Researcher: The target is a winged helix-turn-helix transcriptional regulator from an unclassified Sphingobium: MRQVLFGVLSVVSANPGINQANVGRVLGIARPNMVALVTELTGHGWVERHADNVDRRAFALNLTAAGEQALTRALDLIKEHEEHMLRGLNASDRRTLIKLLARIETRADGT

The starting design is a 69-residue minibinder: DEKEDAKKAFKTLVRIVLKKKGFYKDEDELEEQVDKAIKFYSKFFKKHDPKDPFSLHGIFFLLFLFSSN

Backbone model:
């Protein structure tokens, strides 16, 4: 499964009925690319789409049972990859890494 | 508090990625996108890792998601 497809599945899984445009905003994906990704996901039978109640030109998205299964399999592979990448770090090192990442300044006002 | 550090680390990484992608018009819209991402992914991580929802798993999950085109 391509990483971007996994990203869409993960957002939709946690937010059934989410508007397609809002998925794009959360993932930083432009509307034309979102249209193509949703078409690919429906072609796999992983996502179903419905007319959106707010923006009739957009779709509300839900995962199918097959989509949930594909997501679960991908999560297992990602967890294996994570442990491989982190194999030299003990639990204390990993907590320290999280703490240091939390200290990175990304807002203009330093908050 | 480890949970707060993990949540802040996750939020920091989301902001970095969304700033790089540039799909926002101003800083207020960027922060709204970040807040939505935190809300949406907190539900996801609680479902799949209820003990450690904003752990290194969450951080590497984001790196995996946003490293692709």
């Amino acid at each position: 499964m391509r990483q971007v497809l996994f990203g869409v599945l993960s957002v939709v899984s946690a937010n059934p009925g989410i508007n397609q445009a809002n998925v794009g905003r959360v993932l930083g994906i432009a509307r034309p690319n979102m249209v193509a990704l949703v078409t690919e996901l429906t072609g796999h039978g992983w996502v179903e789409r419905h007319a959106d109640n707010v923006d009739r030109r957009a779709f509300a998205l839900n995962l199918t049972a097959a989509g949930e299964q594909a997501l679960t399999r991908a999560l297992d592979l990602i967890k294996e990859h994570e442990e491989h990448m982190l194999r030299g770090l003990n639990a204390s090192d990993r907590r320290t890494l999280i703490k240091l990442l939390a200290r990175i300044e990304t807002r203009a006002d330093g908050t | 508090d480890e949970k707060e550090d993990a949540k802040k680390a996750f939020k920091t990484l989301v902001r970095i990625v969304l700033k790089k992608k540039g799909f926002y018009k101003d800083e207020d819209e960027l922060e709204e996108q970040v807040d939505k991402a935190i809300k949406f992914y907190s539900k996801f991580f609680k479902k799949h890792d209820p003990k450690d929802p904003f752990s290194l798993h969450g951080i590497f999950f984001l790196l995996f998601l946003f490293s692709s085109n």

Where does it sit?

Modeller: Binder helix 1 lies along target residues R95 to R107, helix 2 crosses the target's V11, V26 and L75, and helix 3 covers its F6, E82 and L86. All structures here are computed, so every binding effect is a prediction, not a measurement.

Researcher: The first candidate has F23->L and Q33->M. Binder F23 rests on target loop residues G28 and A30, while Q33 grazes target R25. Stronger or weaker binding?

Modeller: Neither; it is predicted to be about equal. L23 adds target I29 and M33 leans on R25, without evident benefit. The starting sequence remains the working design.

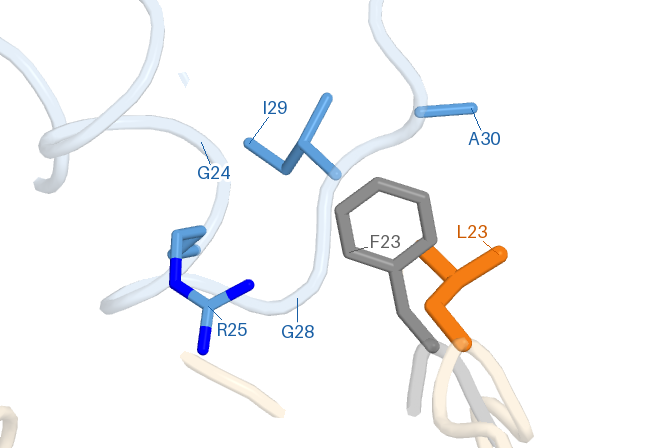
F23->L, with the old side chain gray, the new one orange, and target G24, R25, G28, I29 and A30 blue. The close-ups each come from a single predicted structure, whose polar contacts are dashed; the text counts only contacts that most of the models share.

Researcher: Take L13->Q and K47->Q. L13 brushes target L101; K47, in helix 2, hydrogen-bonds to target S13 and forms a salt bridge with E68. Tighter or looser?

Modeller: Far looser, by prediction, so both are dropped. No reliable bound arrangement emerges. Glutamine cannot keep the salt bridge, and a polar residue at 13 may also disturb the binder's fold.

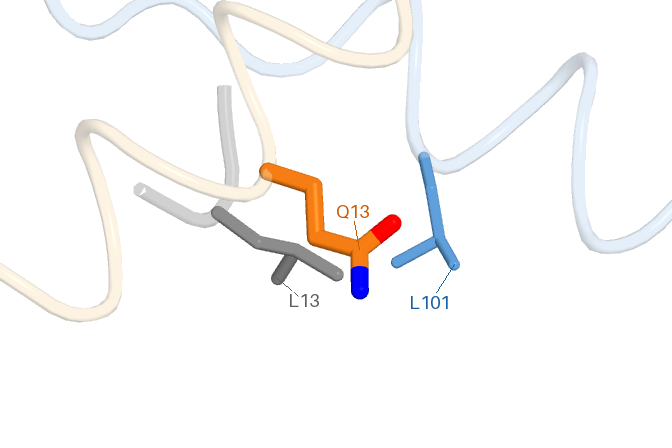
L13->Q, overlaid on the earlier design's pose, beside target L101.

Researcher: What is the impact of F23->L with K36->M? F23 meets the target's G28 and A30, and K36, in helix 2, hydrogen-bonds to its N22.

Modeller: Positive, the predictions say, and this becomes the working design. L23 again adds I29, M36 lies against target N22 and V26, and binder A37 and Y41 also reach V26. Since the earlier pairing with L23 is neutral, hydrophobic packing around M36 is the likelier cause.

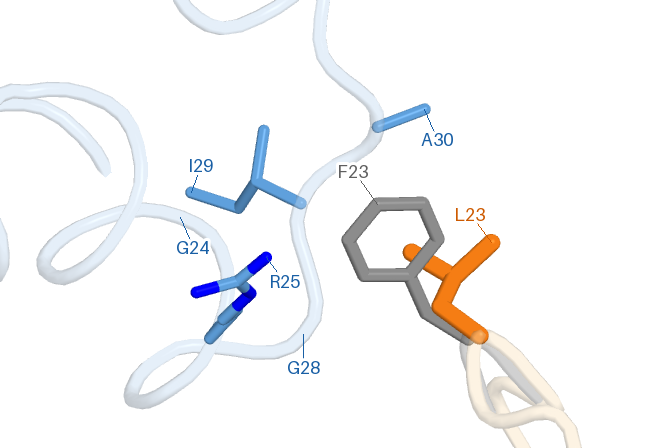
F23->L beside target G24, R25, G28, I29 and A30.

Researcher: Do F61->M and S68->L tend to improve or spoil binding? F61, in helix 3, touches target F6 and L75 and has a backbone hydrogen bond to E82; S68 has one to target Q3.

Modeller: They seem to do neither in the models, and are not kept. M61 preserves those contacts, suggesting another large hydrophobic side chain can serve, while L68 rests against Q3.

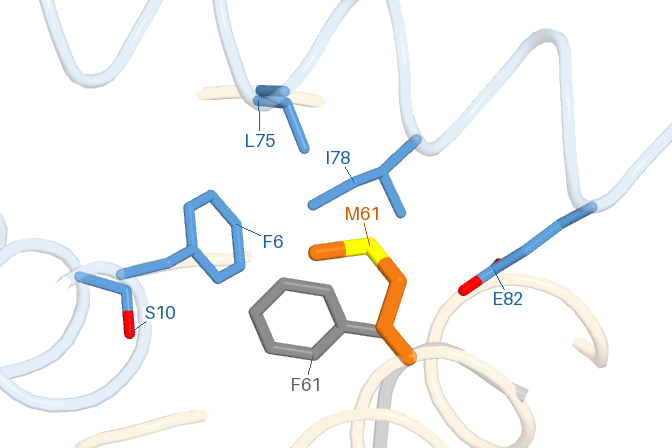
F61->M among target F6, S10, L75, I78 and E82.

Researcher: Consider K8->R, L18->V and F64->L. K8 touches target A102, L18 skims target R25 to G28, and F64 covers target Q3, F6 and I78. Does this candidate retain less affinity?

Modeller: Yes, it is predicted to retain less, so the working design stands. R8 keeps A102, but V18 makes no lasting contact and L64 loses F6. The smaller side chains may leave gaps.

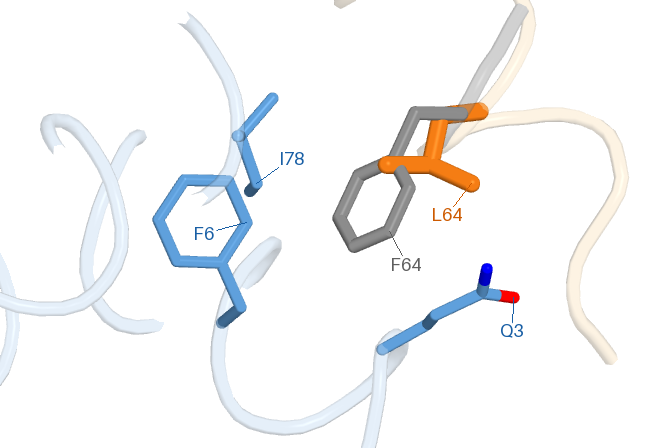
F64->L beside target Q3, F6 and I78.

Researcher: From those same contacts at L18 and F64, what happens with L18->I and F64->Y?

Modeller: Predicted binding decreases, and the pair is set aside. Y64 keeps the old ring's partners, while I18 has no stable hold on the target. Isoleucine's branching near the backbone may suit helix 1 poorly, though neither substitution is isolated.

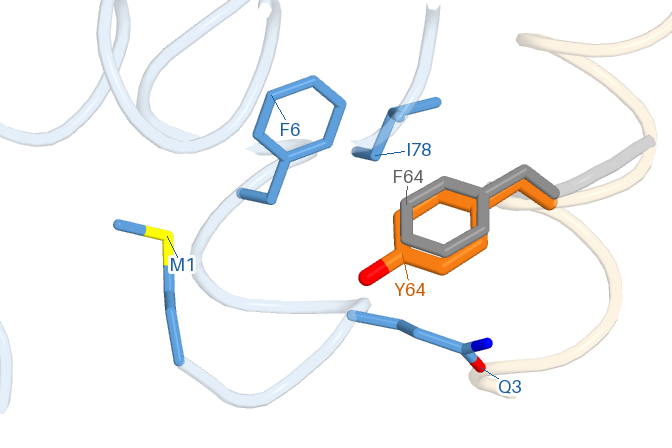
F64->Y beside target M1, Q3, F6 and I78.

Researcher: In helix 2, take K43->L and K47->E. K43 lightly touches target A14 and N15, and K47 bonds to target S13 and E68. Stronger or weaker?

Modeller: Much weaker, as modelled, with no dependable placement on the target. Neither is kept. Plausibly, losing lysine removes an anchor, and glutamate adds repulsion from E68.

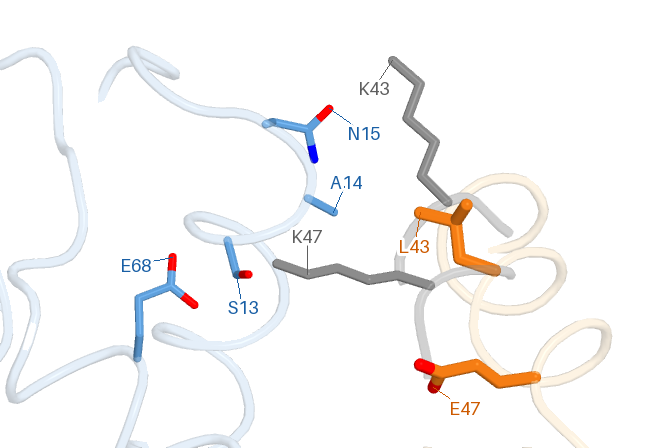
K43->L and K47->E near target S13, A14, N15 and E68.

Researcher: Now E2->N, K21->N and F40->Q. E2 pairs with target R95, K21 touches target G28, and F40 covers target V11, N15, I18 and V26. Tighter or looser than the working design?

Modeller: Looser in the predictions, so none carries forward. N21 hydrogen-bonds to the G28 backbone and Q40 to N15, but the R95 salt bridge goes, as does packing on V11 and I18. The new polar bonds probably cannot repay those losses.

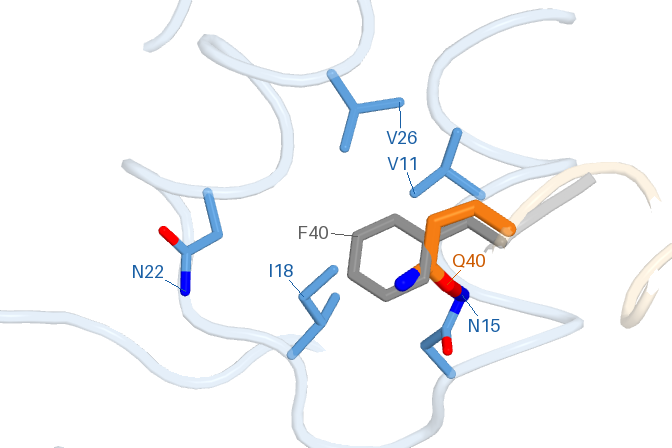
F40->Q among target V11, N15, I18, N22 and V26.

Researcher: How would you describe the impact of E2->D, Y41->A and H57->R? E2 has that salt bridge, Y41 touches target V11 and V26, and H57, in helix 3, hydrogen-bonds to target E82 and E83.

Modeller: Most likely positive, as computed; all three enter the working design. D2 touches R95 without the bridge, and A41 falls out of contact. R57 forms a salt bridge with E82 and lies along target K79, E83 and L86. A long cation plausibly suits this acidic spot, but its share of the gain is unknown.

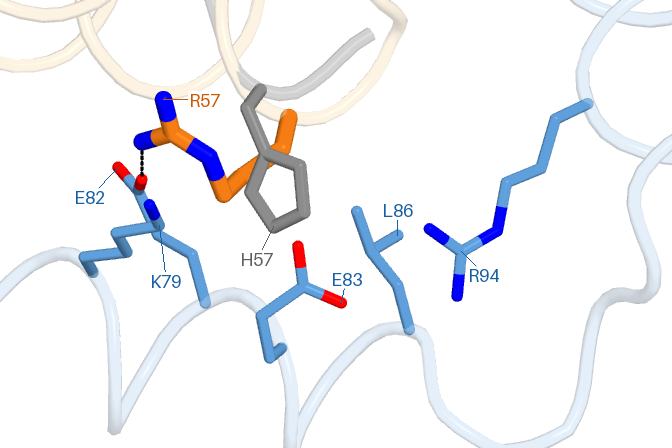
H57->R among target K79, E82, E83, L86 and R94.

Researcher: Do T12->V and S68->A improve or spoil binding? T12, in helix 1, meets target I104 and T106, and S68, in the tail, meets target Q3 and V4.

Modeller: They are expected to improve it, and both stay. Their partners are unchanged, while binder H48 gains a backbone hydrogen bond to target K79, and binder F61 reaches target I78. Removing hydroxyls may make these positions cheaper to bury.

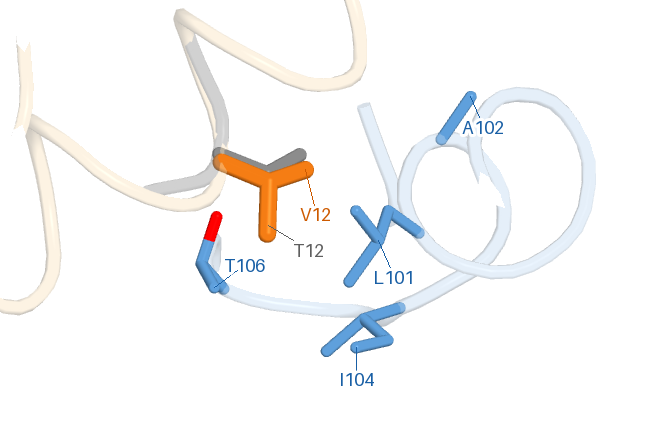
T12->V beside target L101, A102, I104 and T106.

Researcher: Take V14->A and E29->D. V14, in helix 1, has no regular target partner, and E29, in helix 2, only just reaches target R25. Is less affinity retained?

Modeller: No, this candidate is predicted to hold more, and becomes the working design. D29 forms a salt bridge with R25, and binder Q33 bonds to that arginine's backbone. The shorter acid may place its charge better. A14 stays off the interface, so contacts cannot explain any part it plays.

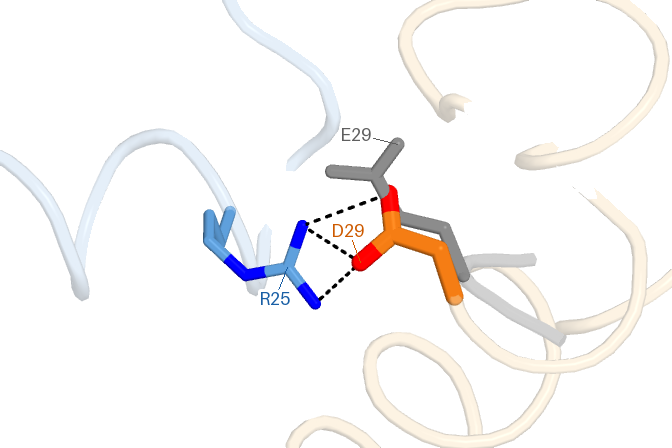
E29->D beside target R25.

Researcher: What happens with L23->V and F66->N? L23 spans target G28, I29 and A30, and F66, in helix 3, rests on target L27.

Modeller: Modelled binding decreases, so both are discarded. V23 no longer reaches A30, and N66 lets go of L27. Shorter side chains, one of them polar, probably cover this nonpolar stretch less well.

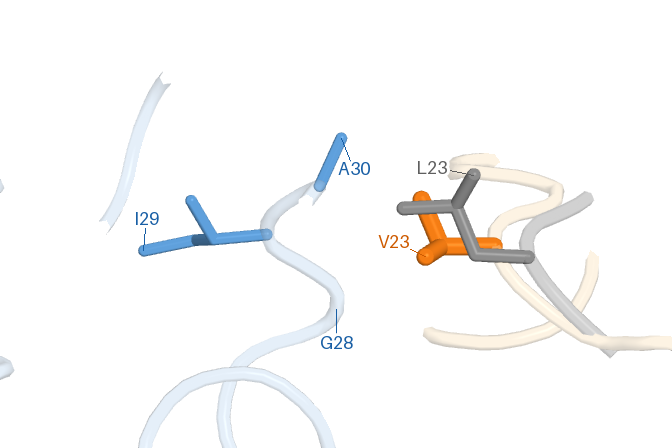
L23->V beside target G28, I29 and A30.

Researcher: Consider L18->F and F40->W. L18 skims target R25 to G28, and F40 now sits over target S10, V11, A14 and V26. Stronger or weaker?

Modeller: Weaker, by prediction, and neither is adopted. F18 touches G28, while W40 bonds to the S10 backbone but loses A14. Binder D49 also loses its salt bridge to target K79. The extra bulk may shift how the binder sits.

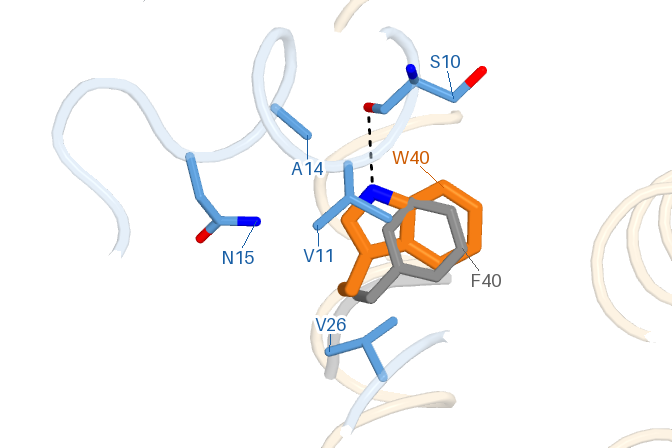
F40->W among target S10, V11, A14, N15 and V26.

Researcher: In helix 3, pair F64->Y with F66->L. F64 contacts target Q3, F6 and I78, and F66 contacts target L27. Tighter or looser?

Modeller: Tighter, as computed, and both carry forward. Y64 keeps F6 and its backbone bond to Q3 but loses I78; L66 keeps L27. These contacts don't explain the gain. Tyrosine also appears in the unfavorable pairing with L18->I, so the accompanying substitution may matter more.

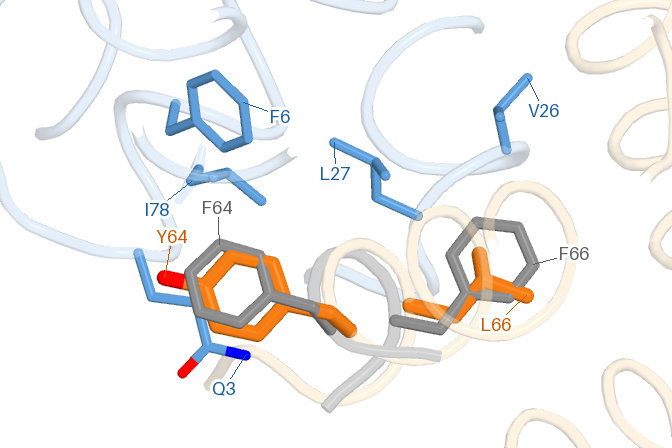
F64->Y and F66->L near target Q3, F6, V26, L27 and I78.

Researcher: What is the impact of E31->D and L65->N? E31 lies against target R107 in a salt bridge, and L65 touches target F6.

Modeller: Negative, according to the models, so the working design is unchanged. D31 keeps the bridge without the packing, and binder R15 loses its hydrogen bond to target T106. N65 touches F6 and bonds to the backbone of target G7, but burying an amide there may cost more than that bond returns.

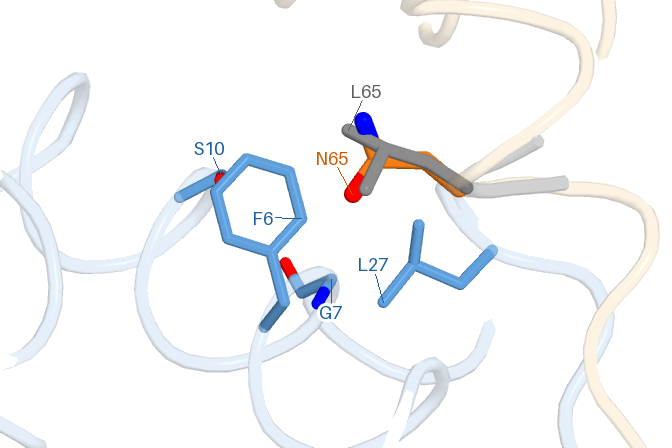
L65->N beside target F6, G7, S10 and L27.

Researcher: Do K8->E and S55->L tend to help or spoil binding? K8 rests on target A102, and S55, in the loop before helix 3, grazes target I98.

Modeller: They are predicted to spoil it badly, and both are dropped. Without a trustworthy pose, there are no contacts to explain why. Charge reversal might unsettle the already acidic start of helix 1, or leucine might distort the loop.

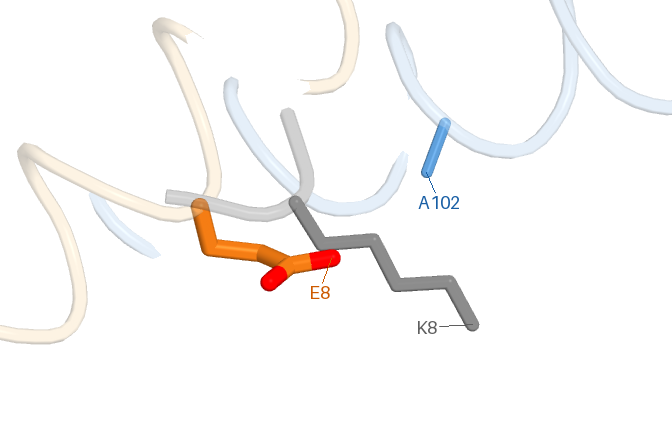
K8->E beside target A102.

Researcher: Take F60->L and L65->V, in helix 3. F60 currently touches target L86, and L65 target F6. Does this candidate retain less affinity?

Modeller: No, it is expected to hold more, and both join the working design. L60 meets target E82, M85 and L86, V65 meets target F6 and G7, and binder Y64 regains target I78. Smaller nonpolar side chains may let the helix settle closer.

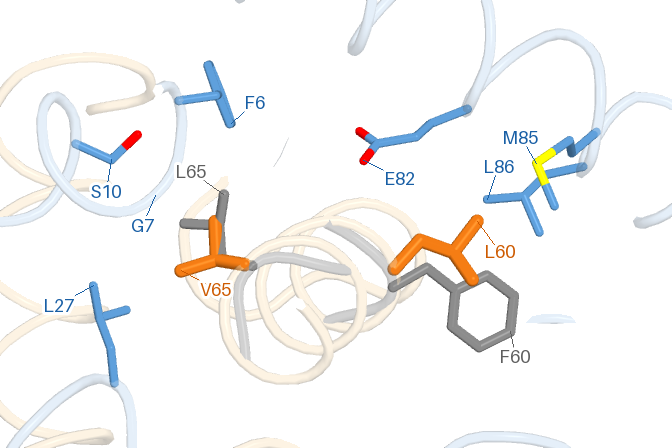
L65->V and F60->L among target F6, G7, S10, L27, E82, M85 and L86.

Researcher: What happens with K47->G and L56->W? K47 bonds to target S13 and E68, and L56, in helix 3, nestles among target L86, R94, L97 and I98.

Modeller: Predicted binding falls sharply, so neither is kept. W56 adds target L101 and a hydrogen bond to the R94 backbone, but G47 loses both partners, and binder H48 loses its bonds to target S13 and K79. The missing lysine anchor is a likely cause, though glycine's flexibility or tryptophan's bulk could contribute.

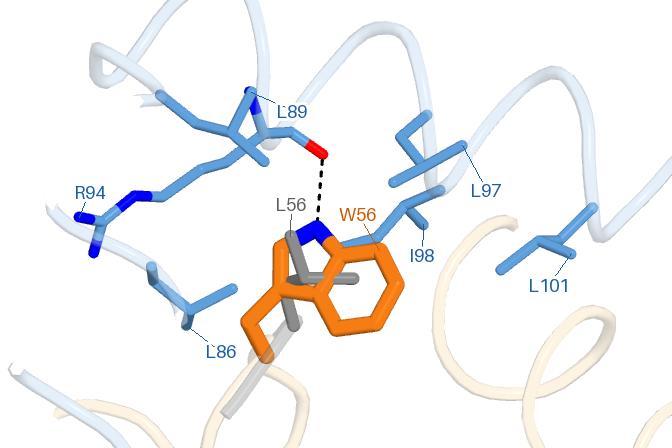
L56->W among target L86, L89, R94, L97, I98 and L101.

Researcher: Which design is best overall?

Modeller: The working design after F60->L and L65->V. It has a confidently modelled interface and is predicted to bind far better than the start: DDKEDAKKAFKVLARIVLKKKGLYKDEDDLEEQVDMAIKFASKFFKKHDPKDPFSLRGILFLLYVLSAN

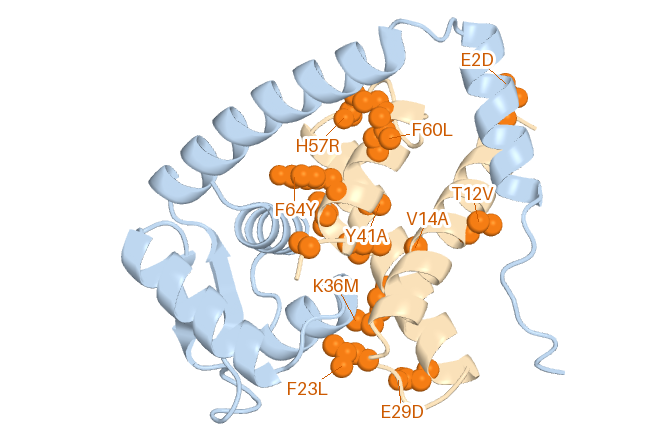
The final complex, with the target pale blue, the binder pale orange, and side chains that differ from the start as orange spheres.

Researcher: What does this target want from a binder?

Modeller: The predictions favor well-fitted hydrophobic side chains over sheer bulk. Binder V12 meets target I104, L23 follows the target's G28 loop, and M36 and F40 cover its V26 and V11. In helix 3, L56 and L60 surround target L86, F61, Y64 and V65 gather at target F6, and L66 rests on target L27.

They also favor complementary charges: binder K47 at target E68, binder R57 at target E82, and binder D29 at target R25. Every candidate replacing K47 fares far worse.

They argue against replacing binder L18 or K8, making position 40 polar or bulkier, and putting asparagine at 65 or 66, though all these lessons come from combined substitutions. A new hydrogen bond is no assurance of better predicted binding, especially where it replaces nonpolar packing.